Engineer: The target is an acetyltransferase (GNAT) domain-containing protein from Bacillales: MVQITNKLDNLNWNELESVFLSAGWKKHKKDLLIRVFLASSFVAIAYEEGKIVGCGRVLSDGEMYACVYDVVIHSEYQGKGIGKAIMSNILSELKDIPFVHLTATTGNELFYTKLGLKKHNTAMARSLNPEYTNEYLSNF

The starting nanobody is: QVQLQESGGGLVQAGGSLRLSCAASGNTSSLNAMGWYRQAPGKEREFVAAIDRDGSTGYADSVKGRFTISRDNAKNTVYLQMNSLKPEDTAVYYCASRPPNYWGQGTQVTVSS

Structure prediction before any mutation:
Amino acid sequence: MVQITNKLDNLNWNELESVFLSAGWKKHKKDLLIRVFLASSFVAIAYEEGKIVGCGRVLSDGEMYACVYDVVIHSEYQGKGIGKAIMSNILSELKDIPFVHLTATTGNELFYTKLGLKKHNTAMARSLNPEYTNEYLSNF
Amino acid sequence: QVQLQESGGGLVQAGGSLRLSCAASGNTSSLNAMGWYRQAPGKEREFVAAIDRDGSTGYADSVKGRFTISRDNAKNTVYLQMNSLKPEDTAVYYCASRPPNYWGQGTQVTVSS
């Protein structure tokens, strides 16, 4: 049974790093995760049997806008509804925010549409990472 | 719009303790995470510790168990209690915010053997 907390107290940062690594996110090193998770407006951390199995984090002004980042599930725990549990917790916490935005990785768009999100027809992005640009961004 | 001022650095013998303070002034209501970084001569600046507005913390492995970060939101001040100091902890220590990205001027910590 998965349990979700919105607190970072006594979080095992090594376990969080291993979640990202298991899912192929090699640039999310522990020190960076500490900085970005602690700087987030709130987070969701999923536990199963005392181990971190997934996460997500949110940047928000608390009034008009929120953006969801780093929704990641440990590869050994995928397909168990943990991603839905994380996103349901996040969307419940954001129920009064009029606009919630994220970008999906390739192949995960349907997961988010089943949660009620829609494609943003005029989204724009700039990335300093050439690999990200090549995969996700195009000229108009 | 925010100024960060460190204090509390100095010379200390190995095994000793120091407490650094970082006072924030200006438009501090937007500050969230605060932290400490350090830079030894000839090395890149490295992360030491961070604390969010709610008091949750994270530490670099090299200092975990020896250093404690804390904050007093009423005073807009962040502290770094440094215990069991080693010569390897010798560096200029910088206070920083995230976001937005503000930096202090730094305070020297020197640990003699």
């Amino acid at each position: 049974m998965v349990q979700i907390t919105n607190k970072l107290d006594n979080l095992n940062w090594n376990e969080l790093e291993s979640v990202f690594l298991s899912a192929g996110w090699k640039k999310h090193k522990k020190d960076l995760l500490i900085r970005v998770f602690l700087a987030s407006s709130f987070v969701a951390i999923a536990y199963e049997e005392g181990k971190i199995v997934g996460c997500g984090r949110v940047l928000s002004d608390g009034e008009m806008y929120a953006c969801v980042y780093d929704v990641v599930i440990h590869s050994e725990y995928q397909g168990k509804g943990i991603g839905k549990a994380i996103m349901s917790n996040i969307l419940s916490e954001l129920k009064d925010i009029p606009f919630v935005h994220l970008t999906a990785t390739t192949g995960n768009e349907l997961f988010y549409t089943k949660l009620g999100l829609k494609k943003h027809n005029t989204a724009m992005a700039r990335s300093l990472n050439p690999e990200y640009t090549n995969e996700y961004l195009s000229n108009f | 719009q925010v100024q960060l001022q460190e204090s509390g650095g100095g010379l200390v013998q190995a095994g000793g303790s120091l407490r650094l303070s970082c006072a924030a002034s200006g438009n501090t209501s937007s500050l969230n995470a605060m932290g400490w970084y350090r830079q030894a001569p000839g090395k890149e600046r490295e992360f030491v510790a961070a604390i969010d507005r709610d008091g949750s913390t994270g530490y670099a492995d090299s200092v975990k168990g020896r250093f404690t970060i804390s904050r007093d939101n009423a005073k807009n001040t962040v502290y770094l209690q440094m215990n069991s100091l080693k010569p390897e902890d010798t560096a200029v220590y910088y206070c920083a915010s995230r976001p937005p990205n503000y930096w202090g001027q730094g305070t020297q910590v020197t640990v003699s053997s």

Analyst: All structures and outcomes here are computed predictions, untested by experiment.

Engineer: Numbering sequentially along each chain, what does D52Y/Y59D in the binder's CDR2 do?

Analyst: Predicted affinity falls, so the start remains the running best. The aromatic and acidic side chains trade places, but neither design docks reliably enough for contacts to explain the result.

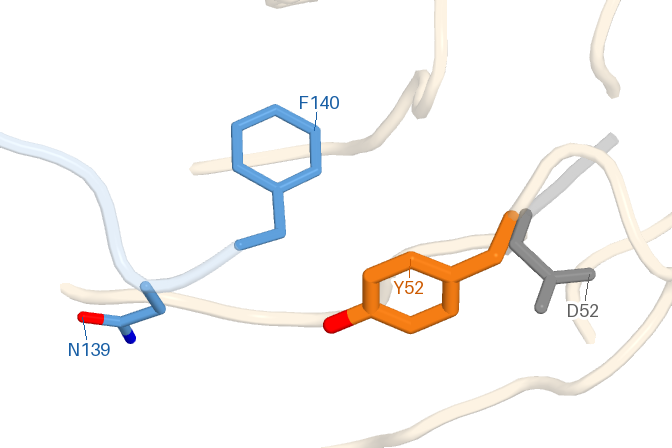
D52Y near target N139 and F140, with the old binder overlaid on the new pose; old side chains are gray, new ones orange and target residues blue. The close-ups each come from a single predicted structure, whose polar contacts are dashed; the discussion ignores those that don't recur across predictions.

Engineer: What about S56V, in the same loop?

Analyst: It ranks about the same and is not kept. With either serine's hydroxyl or valine's branched hydrocarbon, the binder's placement is uncertain.

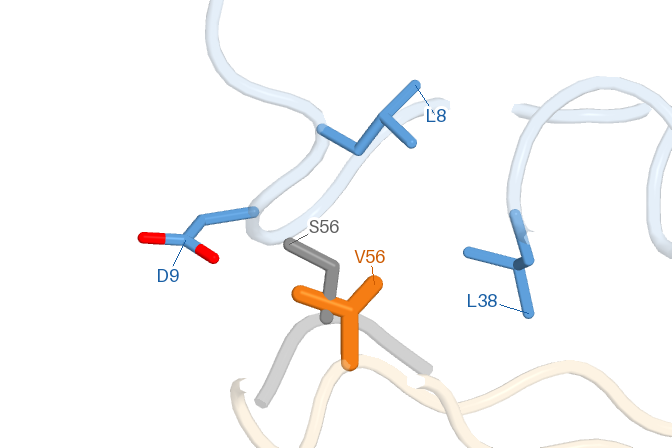
S56V with target L8, D9 and L38.

Engineer: And G58K/Y59W, further along CDR2?

Analyst: This mutant ranks worse. It adds positive charge and bulk, but there is still no dependable interface to interpret.

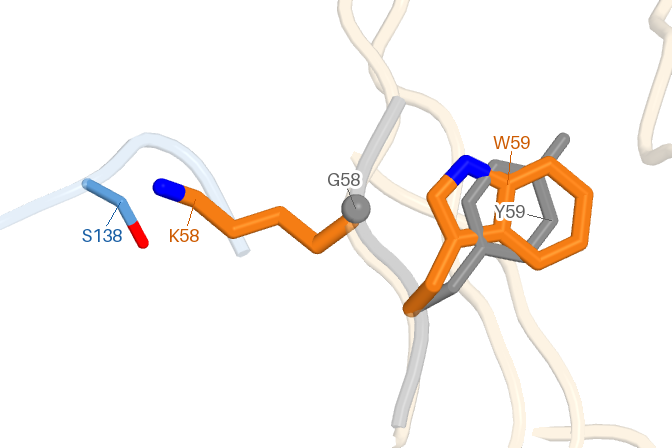
G58K/Y59W near target S138, with the old binder overlaid on the new pose.

Engineer: How does A33S/D52N fare, spanning CDR1 and CDR2?

Analyst: Predicted affinity rises, making it the running best. A credible pose appears, with binder N52 against target L38 and binder S33 grazing target L38 and A39. A neutral amide may suit that helical leucine better than a carboxylate, which is costly to bury, but neither edit is tested alone.

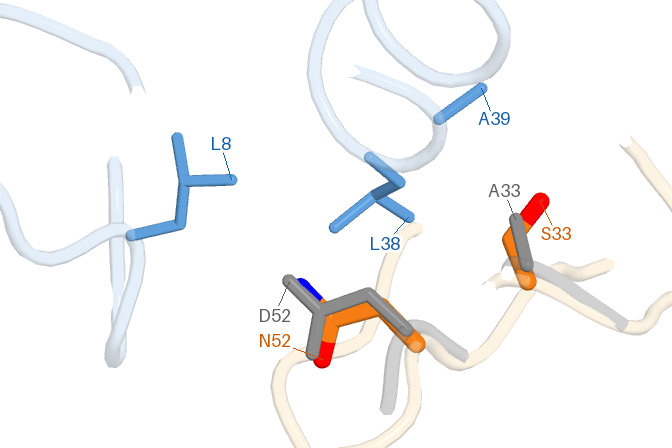
A33S/D52N with target L8, L38 and A39.

Engineer: From there, what does N32R do in CDR1?

Analyst: Predicted binding is essentially unchanged, so the edit is set aside. Binder N32 hydrogen-bonds to the backbone of target A39 and S40, whereas arginine rests against target A39 and S41. Binder Y37 also gains a hydrogen bond to target R35. The gains and losses may cancel.

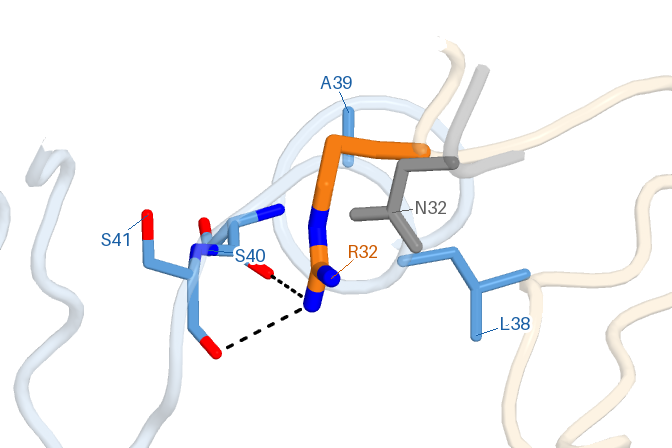
N32R with target L38, A39, S40 and S41.

Engineer: What happens with N52R/R98S?

Analyst: It is predicted to weaken binding greatly. Binder N52 lay against target L38, and R98 in CDR3 brushed target A39; now no reliable pose remains. A long, charged residue may fit poorly beside the leucine, though either edit could be responsible.

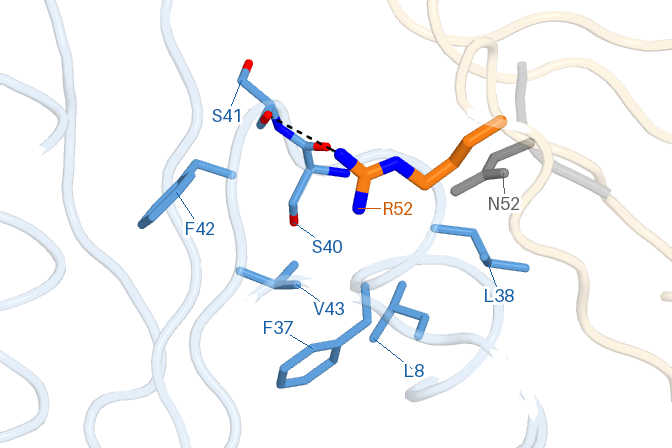
N52R with target L8, F37, L38 and S40 through V43.

Engineer: And N32Y/P99A, in CDR1 and CDR3?

Analyst: That pair is inferior by the score, and its docking is uncertain. It removes the amide bonded to the backbone of target A39 and S40, along with a proline just touching A39. Lost hydrogen bonds or a looser CDR3 might contribute.

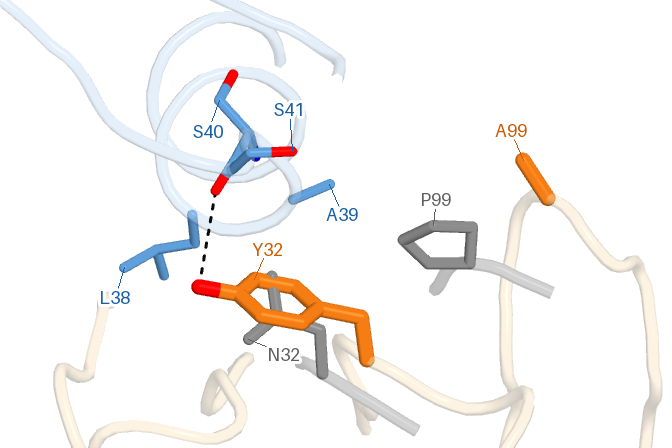
N32Y/P99A with target L38, A39, S40 and S41.

Engineer: How about S56L/G58I?

Analyst: Predicted affinity falls sharply. In the running best, S56 meets target L8 and hydrogen-bonds to target D9, while G58 skims target W13, I34 and L38. The mutant has no trustworthy placement, suggesting too little room for one or both side chains despite the hydrophobic surroundings.

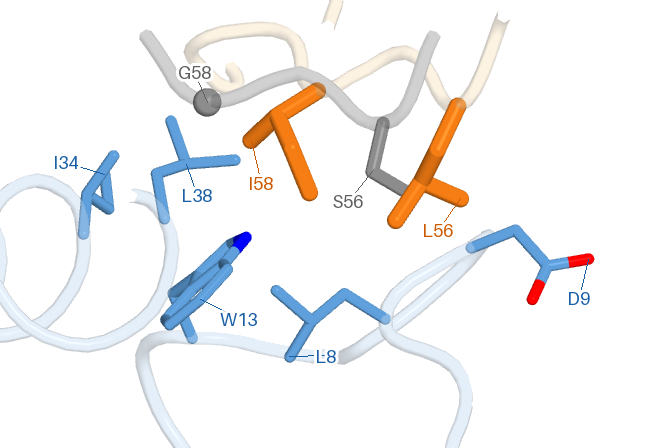
S56L/G58I with target L8, D9, W13, I34 and L38.

Engineer: What does N32R/D54E give?

Analyst: It is predicted to improve binding, and both edits carry forward. Binder R32 trades asparagine's hydrogen bonds for packing against target A39 and S41 and a bond to the S41 backbone. Binder D54 sat near the similarly charged target D9, while E54 makes no lasting contact. Since N32R alone was neutral, relief of that repulsion is the likely benefit.

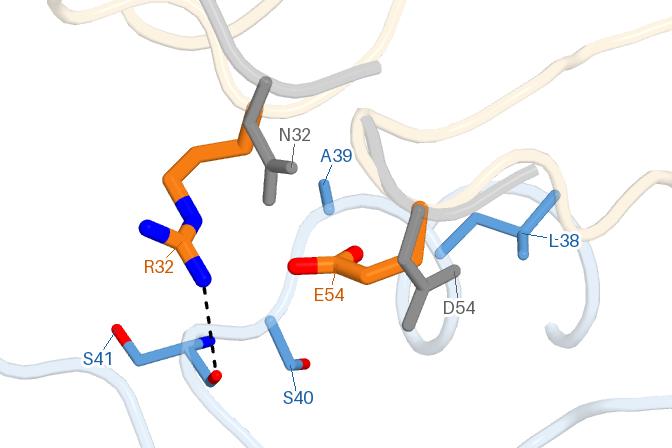
N32R/D54E with target L38, A39, S40 and S41.

Engineer: And T57V/G58A in CDR2?

Analyst: It ranks far worse. Binder T57 lightly touched target W13 and L38, next to G58, and the mutant no longer docks convincingly. Both changes are chemically modest, which hints at a tight fit.

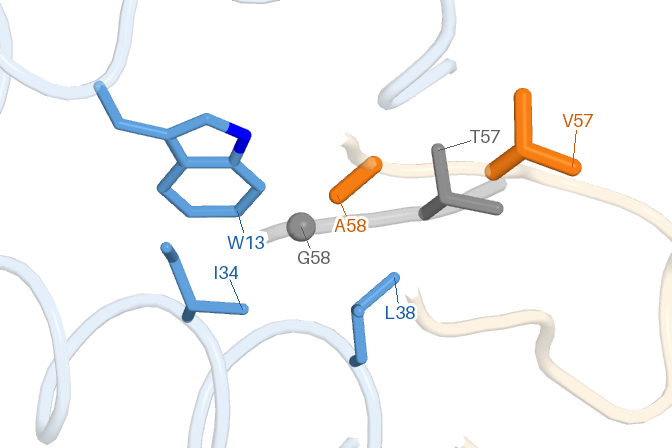
T57V/G58A with target W13, I34 and L38.

Engineer: What about G58S alone?

Analyst: This is predicted to impair binding severely. Glycine's light contacts with target W13, I34 and L38 give way to an uncertain pose. Even a small side chain may obstruct the approach, or the backbone may need a shape that glycine adopts most easily.

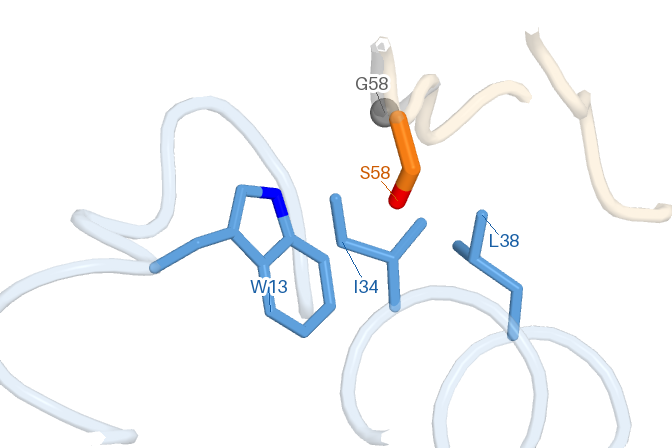
G58S overlaid on the earlier design's pose, with target W13, I34 and L38.

Engineer: How does S33G/S56G do?

Analyst: Predicted affinity falls steeply, and the placement becomes unreliable. The edits strip one serine from beside target L38 and A39, and another from target L8 and D9. Lost packing or added loop flexibility could explain it.

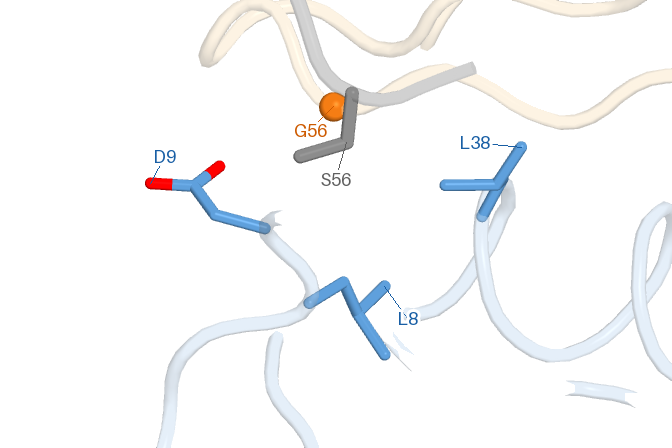
S56G with target L8, D9 and L38.

Engineer: And T57V/G58R?

Analyst: By the score it is far inferior. The light contacts around target W13, I34 and L38 are replaced by no dependable interface. Crowding by arginine would fit the G58S result, though valine's share is unknown.

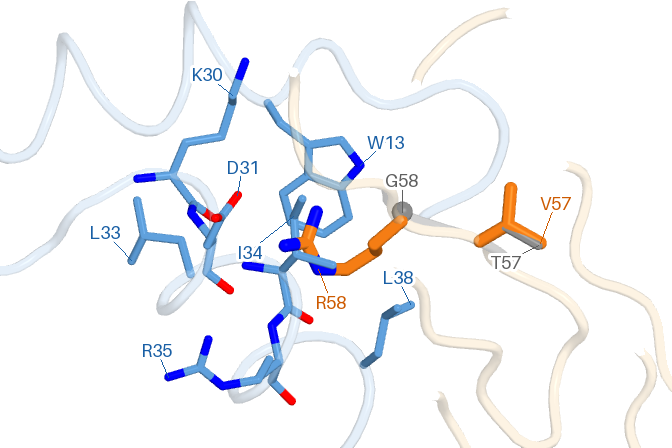
T57V/G58R overlaid on the earlier design's pose, with target residues including W13, I34 and L38.

Engineer: What does R98L do in CDR3?

Analyst: It is predicted to strengthen binding and joins the running best. Binder R98 put a positive charge near target R35, whereas leucine packs against that residue, plausibly replacing repulsion with contact along its hydrocarbon stem. Elsewhere, binder S33 gains a hydrogen bond to the backbone of target L38, and the backbone of binder T57 gains one to target W13. Binder R32 loses its packing against target A39 and S41.

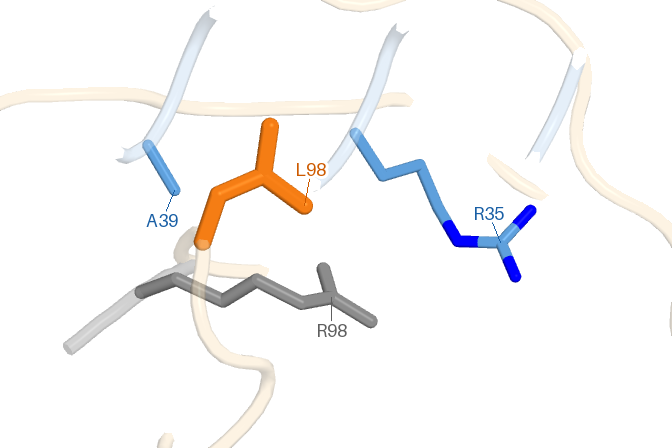
R98L with target R35 and A39.

Engineer: What about S56A?

Analyst: This mutant ranks better and becomes the running best. Alanine keeps the contact with target L8 and gives up the hydrogen bond to target D9. That bond may not repay the cost of taking serine's hydroxyl out of water, while a methyl suits the leucine.

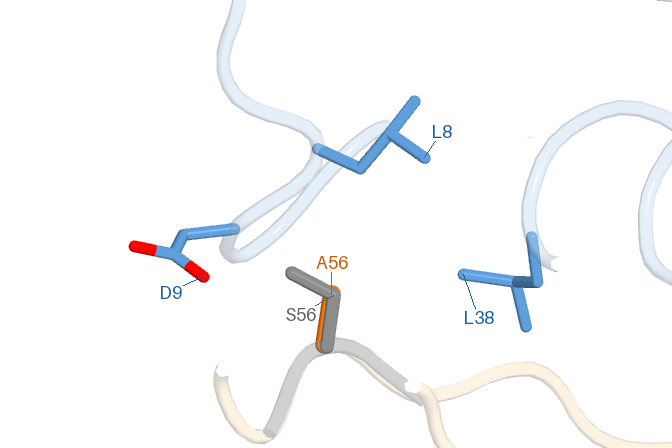
S56A with target L8, D9 and L38.

Engineer: And Y59W by itself?

Analyst: Predicted affinity falls, so tyrosine stays. It grazes target D31 and I34, and tryptophan does likewise while just reaching target K30. These contacts do not explain the drop.

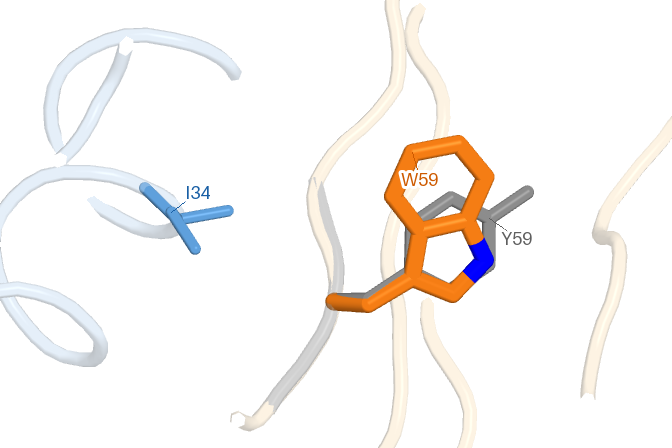
Y59W with target I34.

Engineer: How does I51R/G58Q fare?

Analyst: It ranks much worse and has no convincing pose. Binder I51 only brushed target L38, while G58 lay by target W13, I34 and L38. Losing glycine may suffice, but arginine could also disturb a position that usually packs into the nanobody's own fold.

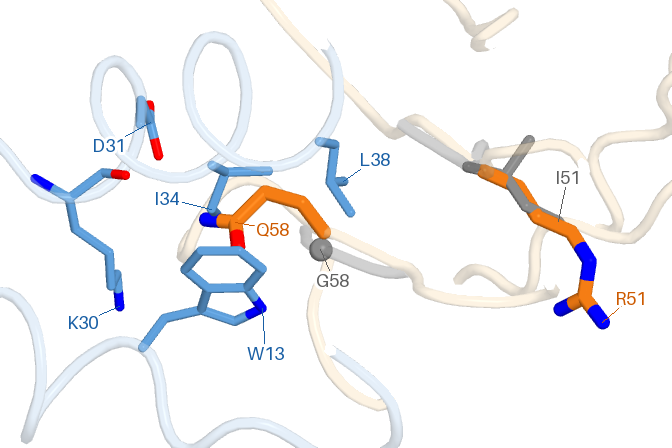
I51R/G58Q overlaid on the earlier design's pose, with target W13, K30, D31, I34 and L38.

Engineer: Which design is best overall?

Analyst: The one carrying N32R/A33S/D52N/D54E/S56A/R98L. It ranks far better than the start, and its interface is predicted with moderate confidence. Its sequence is: QVQLQESGGGLVQAGGSLRLSCAASGNTSSLRSMGWYRQAPGKEREFVAAINREGATGYADSVKGRFTISRDNAKNTVYLQMNSLKPEDTAVYYCASLPPNYWGQGTQVTVSS

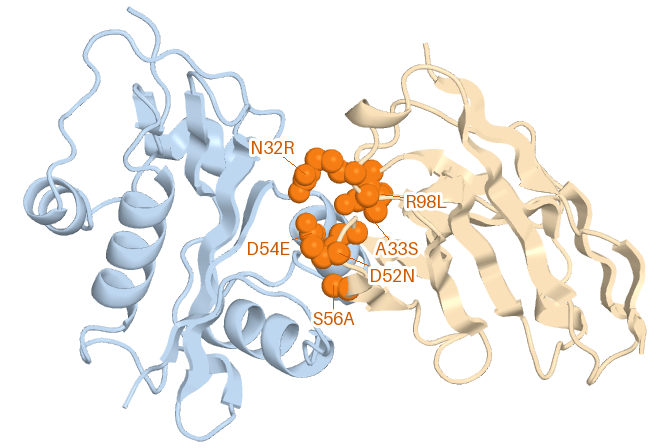
The final complex, with the target pale blue, the binder pale orange and side chains that differ from the start as orange spheres.

Engineer: What does this target want from a binder?

Analyst: The predictions favor mostly uncharged residues against the target's helical stretch from K30 to A39, and against nearby L8 and W13. Compact polar side chains suit target L38: binder N52 packs against it and S33 bonds to its backbone. Nonpolar ones suit either side, with a small alanine at binder 56 against target L8 and leucine at binder 98 against target R35. The backbone of binder T57 bonds to target W13.

The unedited framework contributes too. Its aromatic Y37 meets target R35, its F47 covers target D31, I34 and R35, and its acidic D61 forms a salt bridge with target K30.

The predictions also favor keeping binder Y59 over tryptophan, and especially keeping binder G58, since every mutant replacing it ranks worse. They argue against like charges close to target D9 or R35, and against any side chain at binder 58, however inviting the hydrophobic patch opposite may look.